An antibody Fv against a bacterial DUF4258 protein

A phenylalanine stood on a helix of the target, a bacterial DUF4258 domain-containing protein, near several glutamates and strands rich in aliphatic side chains. An antibody Fv was modelled against this surface. All structures and effects described here were predicted, and none rests on a binding measurement.

Target: MRTEERGPIREEEVFEAIQVGEVIESYEDDKPYPSILVYGRTAQGRPLHLVCAYAEEEDLAIVITAYEPDPLRWIGYRERR

Starting Fv: VH: QVQLQHSGGGLEQPGGSLRISCAASGFTVGSLVESWVRQAPGKGLQWVSTIFVILGLIHYADSVRGRFTVSRDTSKNMVYLQMNSLRVEDTALYYCVKPQQGKEFWGQGTLVTVSS VL: DIQMTQSPATLSVSPGETVTLSCRASQSVYGHYAWYRHKAGQAPMILVSGASPRISGAPARFSGSGYGTEFTLTITSLQSEDFAVYYCLQFYSPSPTFGQGTKVEVK

This is the structural model for those sequences.
């Protein structure tokens, strides 16, 4: 995955953020599956956003992309400015 | 008005099976993480299992792995804990736990008693 | 497993006092820790989490501090509902573990 800060996001960082992940936006009209925006912090405090496709019939969300949210665009990493 | 409602507890013999469940209502966004935590009489809290919707991961405490299975029915907003090969040390008050938007919600617990 | 060791085991205090509870992890859990209050007859309540700067609904008198292996919970101006058992939790590893608990009781 590509990042702008603190180097590339590592796979273990994604897992750490998942453990505390909270849905902050939902995109029910996305195709081919609805998607959700998840916010979580890594164990060392790095904020991450995860865009996930959610397949309800499979009860599974798949990470499409991960990025470190820009604080100029996000209030508290949860609300868009 | 967010609620977690437990059901399915009771008395069982060692080696028996029991399924307990947790019904969720009033949640405004889906839960990505659901856990079971238990407390044996006179003891502290013990984590039992967590299911993660992202990547479909399920983790169990060593003491229950292979005997307990967690599952979800999203159409009914239900989480289940199937407990097989029950042991006396599984006697506890069982809580389901769901985070949402900076809060963490706990059911009131259901008692499982394993005794001869 | 990562062990969480709480101290003291029991604390006898009067209402209105300020207290500090301690928790030590057997290896670094970085910021992935939490504190809970558990009153008899009620479900546990999360008070602080190192992974989230704010727990909605938790009383402001509770504050957490620490990173890595040493963590504290400070309770200012103890209320009647604060006489309870407190647990720390690490959730850094795939197998979260609670400390053994600290009982806060009326002197």
């Amino acid at each position: 995955m590509r990042t702008e800060e603190r180097g590339p996001i590592r796979e273990e960082e994604v897992f750490e953020a998942i453990q505390v992940g909270e849905v902050i936006e939902s995109y029910e009209d996305d195709k081919p599956y609805p998607s959700i925006l998840v916010y979580g912090r890594t164990a060392q405090g790095r904020p991450l956003h995860l865009v996930c496709a959610y397949a309800e019939e499979e009860d599974l969300a798949i990470v499409i992309t991960a990025y470190e949210p820009d604080p100029l665009r996000w209030i508290g990493y949860r609300e868009r400015r | 008005q967010v609620q977690l409602q437990h059901s399915g507890g009771g008395l069982e013999q060692p080696g028996g099976s029991l399924r307990i469940s947790c019904a969720a209502s009033g949640f405004t966004v889906g839960s990505l993480v659901e856990s079971w935590v238990r407390q044996a009489p006179g003891k502290g809290l013990q984590w039992v299992s967590t299911i993660f919707v992202i990547l479909g991961l399920i983790h169990y405490a060593d003491s229950v792995r292979g005997r307990f299975t967690v599952s979800r029915d999203t159409s009914k907003n239900m989480v289940y804990l199937q407990m097989n090969s029950l042991r006396v040390e599984d006697t506890a008050l069982y809580y389901c736990v769901k985070p949402q938007q900076g809060k963490e919600f706990w059911g009131q617990g259901t008692l499982v008693t394993v005794s001869s | 497993d990562i062990q969480m060791t709480q101290s003291p085991a029991t604390l006898s205090v009067s209402p209105g006092e300020t207290v500090t509870l301690s928790c030590r992890a057997s290896q670094s859990v970085y910021g992935h820790y939490a504190w809970y209050r558990h009153k008899a007859g009620q479900a546990p309540m999360i008070l602080v989490s190192g992974a989230s700067p704010r727990i909605s609904g938790a009383p402001a008198r509770f504050s957490g501090s620490g990173y890595g292996t040493e963590f504290t919970l400070t309770i200012t101006s103890l209320q009647s509902e604060d006489f309870a058992v407190y647990y720390c939790l690490q959730f850094y590893s795939p197998s979260p573990t609670f400390g053994q608990g600290t009982k806060v009781e009326v002197k």

Numbering runs sequentially along each chain. Binder residues are marked VH or VL, and unmarked residues belong to the target. Initially, CDR-H1 lay against Val23 and Val38, CDR-H2 reached Phe15, Ile18 and the strand carrying Ala61, and VL covered Val20 and the Ala43 loop. Each mutant was made from the current lead and compared with it.

The first mutant changed VH glycine 30 to proline in CDR-H1, where the glycine had only grazed Val23. The predicted effect was positive, and the mutant became the current lead. Proline rested against both Val23 and Tyr54, so its ring probably added nonpolar contact while stiffening the loop.

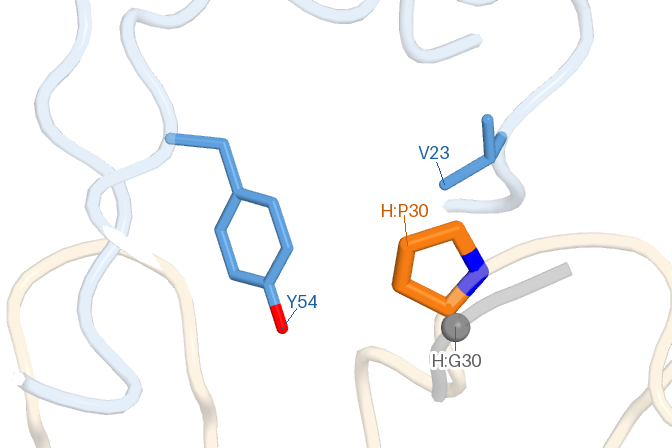
VH glycine 30 to proline beside Val23 and Tyr54, with the old side chain gray, the new one orange and target residues blue. In every panel, a dashed line is a polar contact in that particular model; the text counts only contacts that most of the models share.

Two substitutions followed together: VH isoleucine 54 to leucine and VL proline 94 to arginine. The isoleucine had touched Ile18, Val38 and Cys52, while the proline had no lasting contact. With a positive predicted effect, both were carried forward. Leucine kept Ile18 and Cys52 and traded Val38 for Ala61 and Ile62, whereas arginine merely brushed Gln19. Leucine's branching may have suited this hydrophobic patch, but neither substitution could be credited alone.

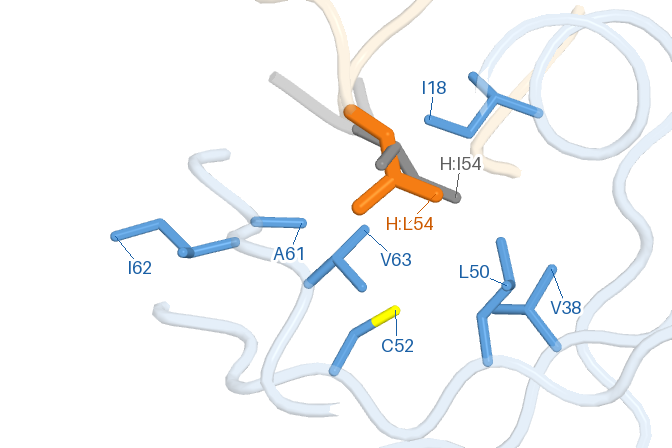
VH isoleucine 54 to leucine among Ile18, Val38, Cys52, Ala61 and Ile62.

Changing VH valine 29 to tryptophan replaced a CDR-H1 residue that sat against Val23. The predicted effect was negative. Tryptophan hydrogen-bonded to Ser26 and reached Ile36 and Tyr54, but VH positions 29, 30 and 32 all lost Val23. The large indole seemed to displace the loop.

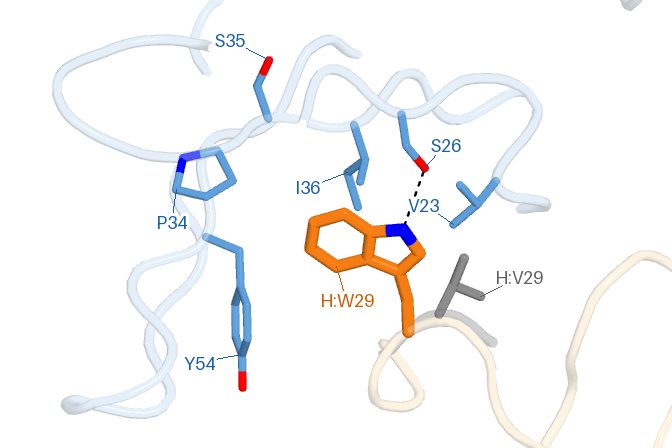
VH valine 29 to tryptophan near Val23, Ser26, Ile36 and Tyr54, with the old binder overlaid on the new pose.

In CDR-H2, VH leucine 55 to phenylalanine altered a side chain lying against Phe15 and Ile18. This mutant had a negative predicted effect. Phenylalanine made a backbone hydrogen bond with Ala61 but lost both helix contacts, suggesting that a flat ring fitted less well than a branched chain.

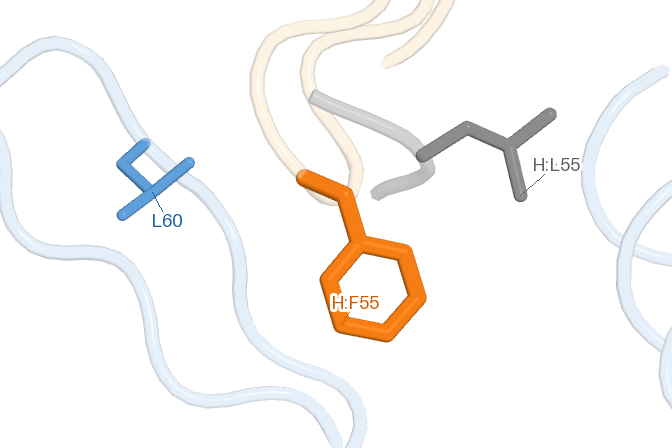
VH leucine 55 to phenylalanine near Leu60, with the old binder overlaid on the new pose.

VL alanine 51 to leucine enlarged a CDR-L2 residue that had scarcely reached Tyr39 and Arg41. The effect was predicted to be negative. Although leucine met Val20 and Arg41, with a backbone hydrogen bond to the latter, VH lost contacts with Val23, Leu60 and Ile62. The longer side chain may have shifted the whole Fv.

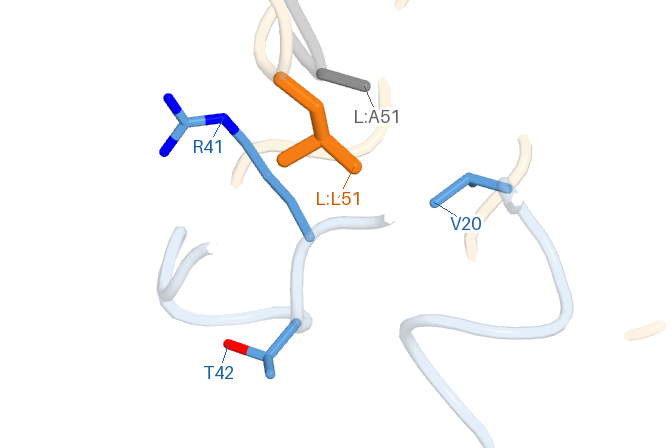
VL alanine 51 to leucine beside Val20, Arg41 and Thr42.

Another mutant combined VL glycine 31 to glutamate with VL phenylalanine 91 to tryptophan. The glycine had shared a backbone hydrogen bond with Ala43, and the phenylalanine had covered Val20. The predicted effect was strongly negative, and the Fv could no longer be placed reliably. Crowding at either position was plausible, as was repulsion from the target's glutamates, but no trustworthy contacts remained to decide the matter.

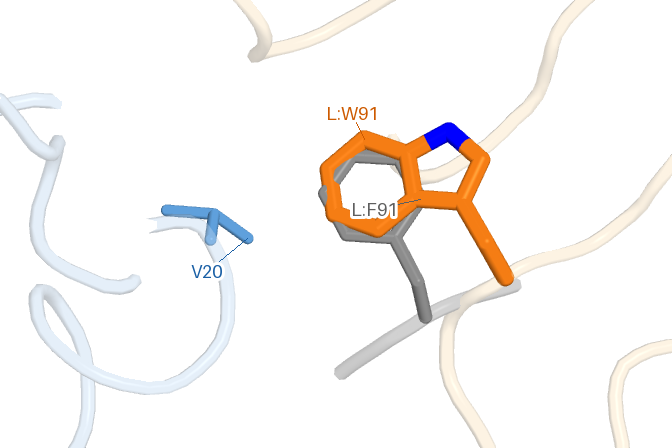
VL phenylalanine 91 to tryptophan, shown with Val20.

VH glutamine 101 to aspartate concerned CDR-H3, where the glutamine had formed a backbone hydrogen bond to Glu22. Here the predicted effect was negative. Aspartate held no persistent contact, perhaps because its short acidic side chain was unwelcome beside a glutamate.

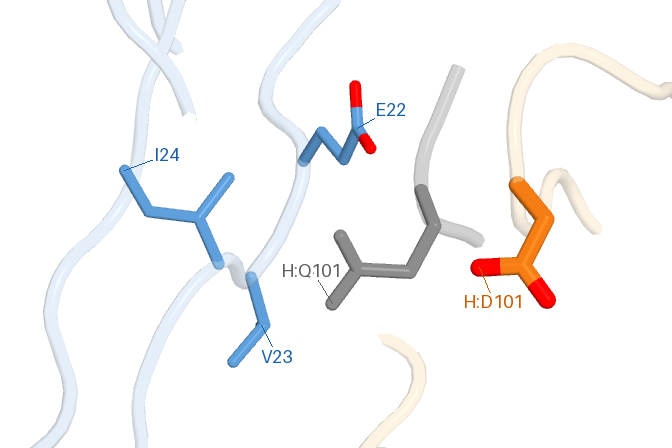
VH glutamine 101 to aspartate near Glu22, Val23 and Ile24.

VH proline 30 to isoleucine exchanged the ring that touched Val23 and Tyr54 for a branched chain. The predicted effect was about neutral, and proline was retained. Isoleucine kept only Tyr54, yet its bulk and restricted backbone may have served much as the ring did.

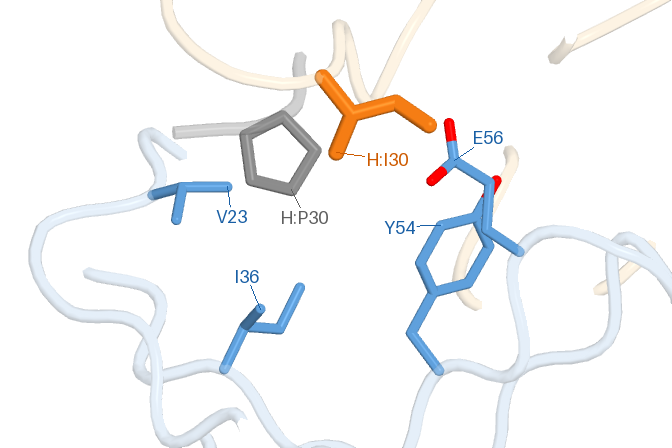
VH proline 30 to isoleucine near Val23, Ile36, Tyr54 and Glu56.

VH leucine 32 to threonine was paired with VL alanine 51 to glycine. The leucine had contacted Val23, Ile36 and Tyr54, and the alanine had lightly touched Tyr39 and Arg41. Together they had a negative predicted effect. Threonine lost Ile36, glycine only skimmed Arg41, and VH Leu54 left Cys52 and Ala61. Reduced nonpolar bulk was a likely cause, though the two contributions could not be separated.

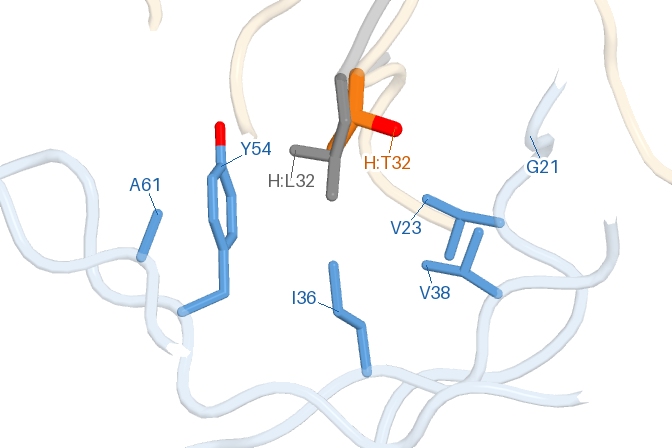
VH leucine 32 to threonine among Val23, Ile36, Val38 and Tyr54.

In CDR-L1, VL tyrosine 30 to valine replaced a ring that spanned Ala43 and Gln44. A negative effect was predicted. Valine retained only Ala43 and was presumably too short to cover the loop.

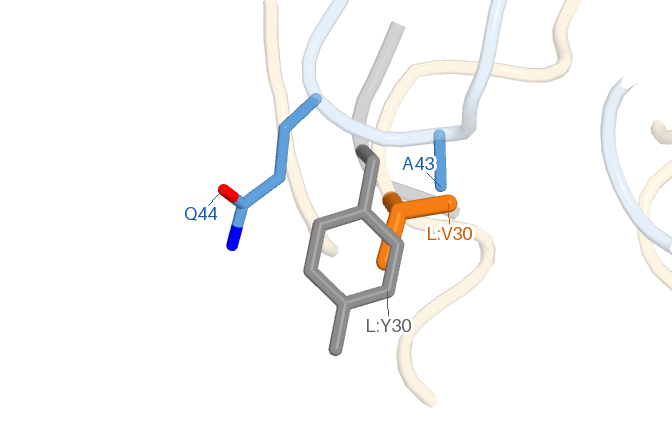
VL tyrosine 30 to valine beside Ala43 and Gln44.

VL alanine 51 to valine returned to the residue just within reach of Tyr39 and Arg41. The predicted effect was essentially neutral, so alanine stayed. Valine lay against Arg41 and made a backbone hydrogen bond to it. Unlike leucine, it disturbed no other contacts, suggesting room for a modest side chain but little reward for one.

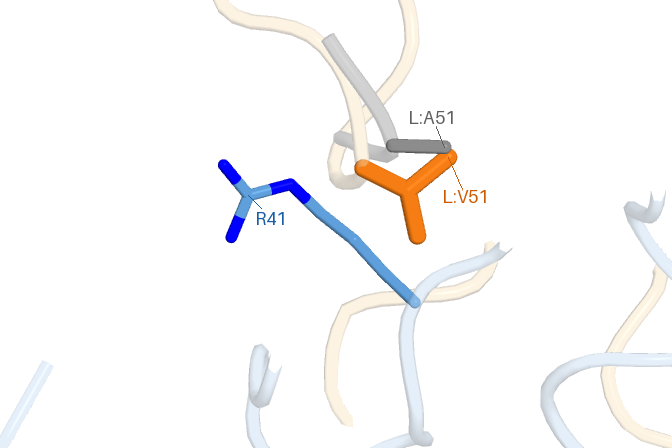
VL alanine 51 to valine beside Arg41.

VH leucine 55 to histidine again altered the partner of Phe15 and Ile18. Its predicted effect was negative. Histidine touched Ile62 and made a backbone hydrogen bond with Ala61 but, like phenylalanine, gave up both helix contacts. Polar and nonpolar rings alike appeared to be poor replacements for leucine.

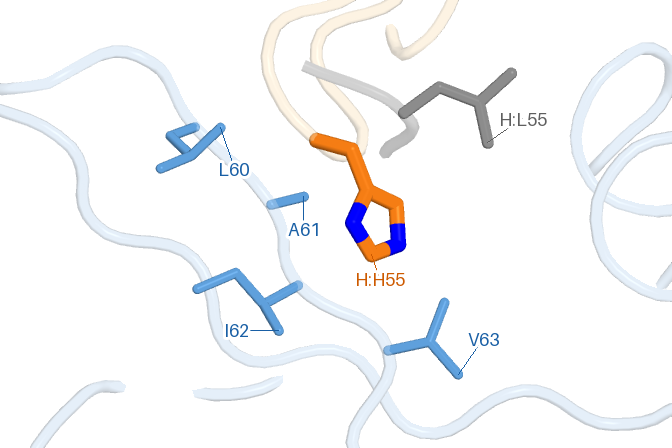
VH leucine 55 to histidine near Leu60, Ala61, Ile62 and Val63, with the old binder overlaid on the new pose.

VH proline 30 to alanine reduced the side chain facing Val23 and Tyr54 to a methyl group. The predicted effect proved strongly negative. Alanine kept Tyr54 alone, just as isoleucine had, so the contacts did not explain the gap between them. Across all four residues seen here, bulk or backbone restraint seemed to matter.

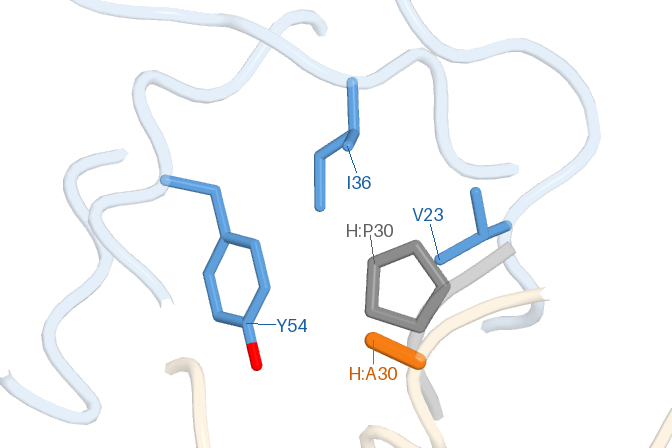
VH proline 30 to alanine near Val23, Ile36 and Tyr54.

VL serine 93 to tyrosine changed a CDR-L3 residue with no regular target contact. The predicted effect was negative. Tyrosine found no partner either, while neighboring VL Tyr92 lost its backbone hydrogen bond to Gln19, which hinted at a disturbed loop.

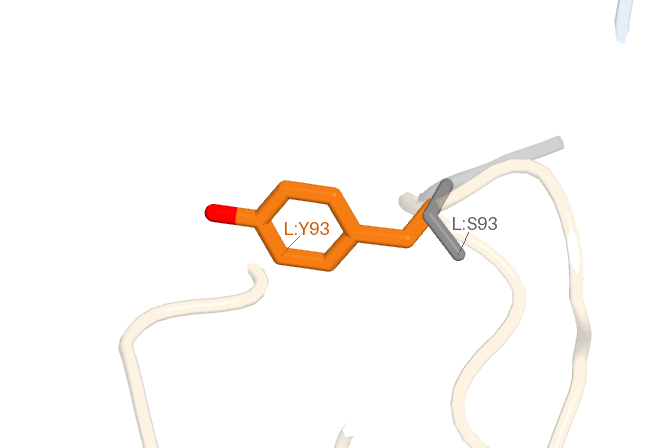
VL serine 93 to tyrosine, with no target residue close enough to be drawn.

VL tyrosine 92 to isoleucine replaced that neighbor, which in the current lead touched Ala43 and made the backbone hydrogen bond to Gln19. A positive predicted effect made this mutant the current lead. Isoleucine settled against Glu16 instead. Meanwhile VH Phe52 gained Phe15, and VH Leu32 moved from Val23, Ile36 and Tyr54 to Gly21 and Val38. The smaller side chain may have allowed a better seating of the whole Fv.

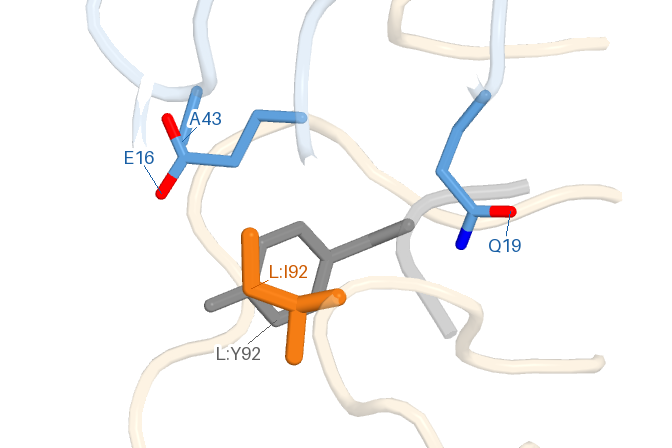
VL tyrosine 92 to isoleucine near Glu16, Gln19 and Ala43.

VL histidine 32 to phenylalanine altered a CDR-L1 residue that touched Glu16 and Ala43 and hydrogen-bonded to the Glu16 backbone. The predicted effect was positive, and the substitution was kept. Phenylalanine gave up the hydrogen bond but contacted Glu16, Gln19, Val20, Thr42 and Ala43. A nonpolar ring probably filled the space between helix and loop more fully.

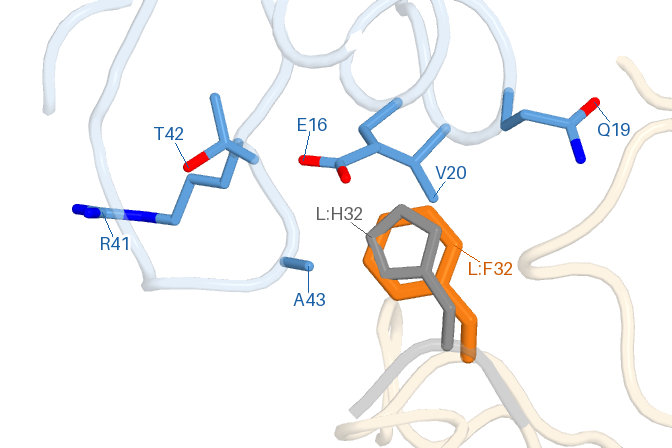
VL histidine 32 to phenylalanine among Glu16, Gln19, Val20, Thr42 and Ala43.

VH phenylalanine 52 to tyrosine and VL phenylalanine 91 to tyrosine were made together. The VH ring had touched Phe15, while the VL residue had contacted Gln19 and Val20, with a backbone hydrogen bond to Gln19. For this pair the predicted effect was strongly negative. VH Tyr52 moved from Phe15 to Gln19, and VL Tyr91 kept only Val20. One or both hydroxyl groups may have been hard to accommodate.

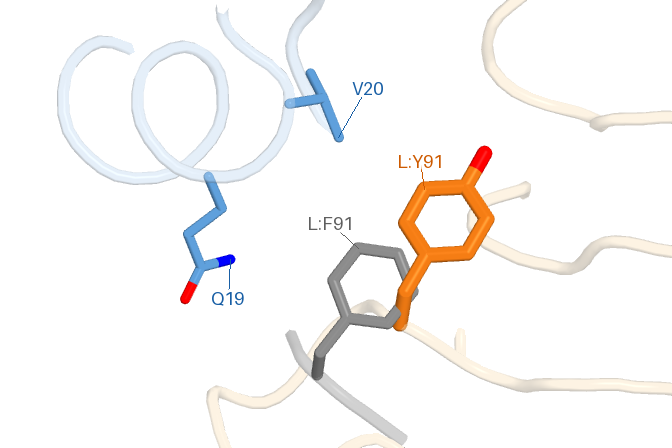
VL phenylalanine 91 to tyrosine beside Gln19 and Val20.

The best design overall carried VH Pro30 and Leu54 with VL Phe32, Ile92 and Arg94. It was predicted to be far better than the starting Fv, with a confidently modelled interface in which VL Arg94 now touched Phe15 and formed a salt bridge with Glu12.

Final Fv: VH: QVQLQHSGGGLEQPGGSLRISCAASGFTVPSLVESWVRQAPGKGLQWVSTIFVLLGLIHYADSVRGRFTVSRDTSKNMVYLQMNSLRVEDTALYYCVKPQQGKEFWGQGTLVTVSS VL: DIQMTQSPATLSVSPGETVTLSCRASQSVYGFYAWYRHKAGQAPMILVSGASPRISGAPARFSGSGYGTEFTLTITSLQSEDFAVYYCLQFISRSPTFGQGTKVEVK

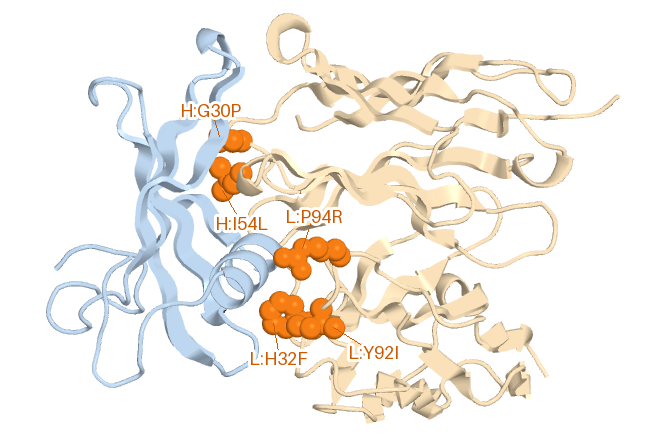
The final complex, with the target pale blue, the binder pale orange and side chains differing from the start as orange spheres.

The predictions favored mainly nonpolar coverage of the helix and adjoining strands. In VH, this meant valine at 29 against Val23, proline or isoleucine at 30 against Tyr54, leucine at 55 against Phe15 and Ile18, and glutamine rather than aspartate at 101 near Glu22. In VL, it meant tyrosine at 30 on the Ala43 loop, phenylalanine at 32 between that loop and the helix, and isoleucine at 92 against Glu16. Support for VH Leu32, Phe52 and Leu54 and for VL Gly31, Phe91 and Arg94 was less direct, since they were varied only in pairs. The predictions disfavored rings at VH 55, the smallest residues at VH 30, tryptophan at VH 29, leucine at VL 51 and tyrosine at VL 93.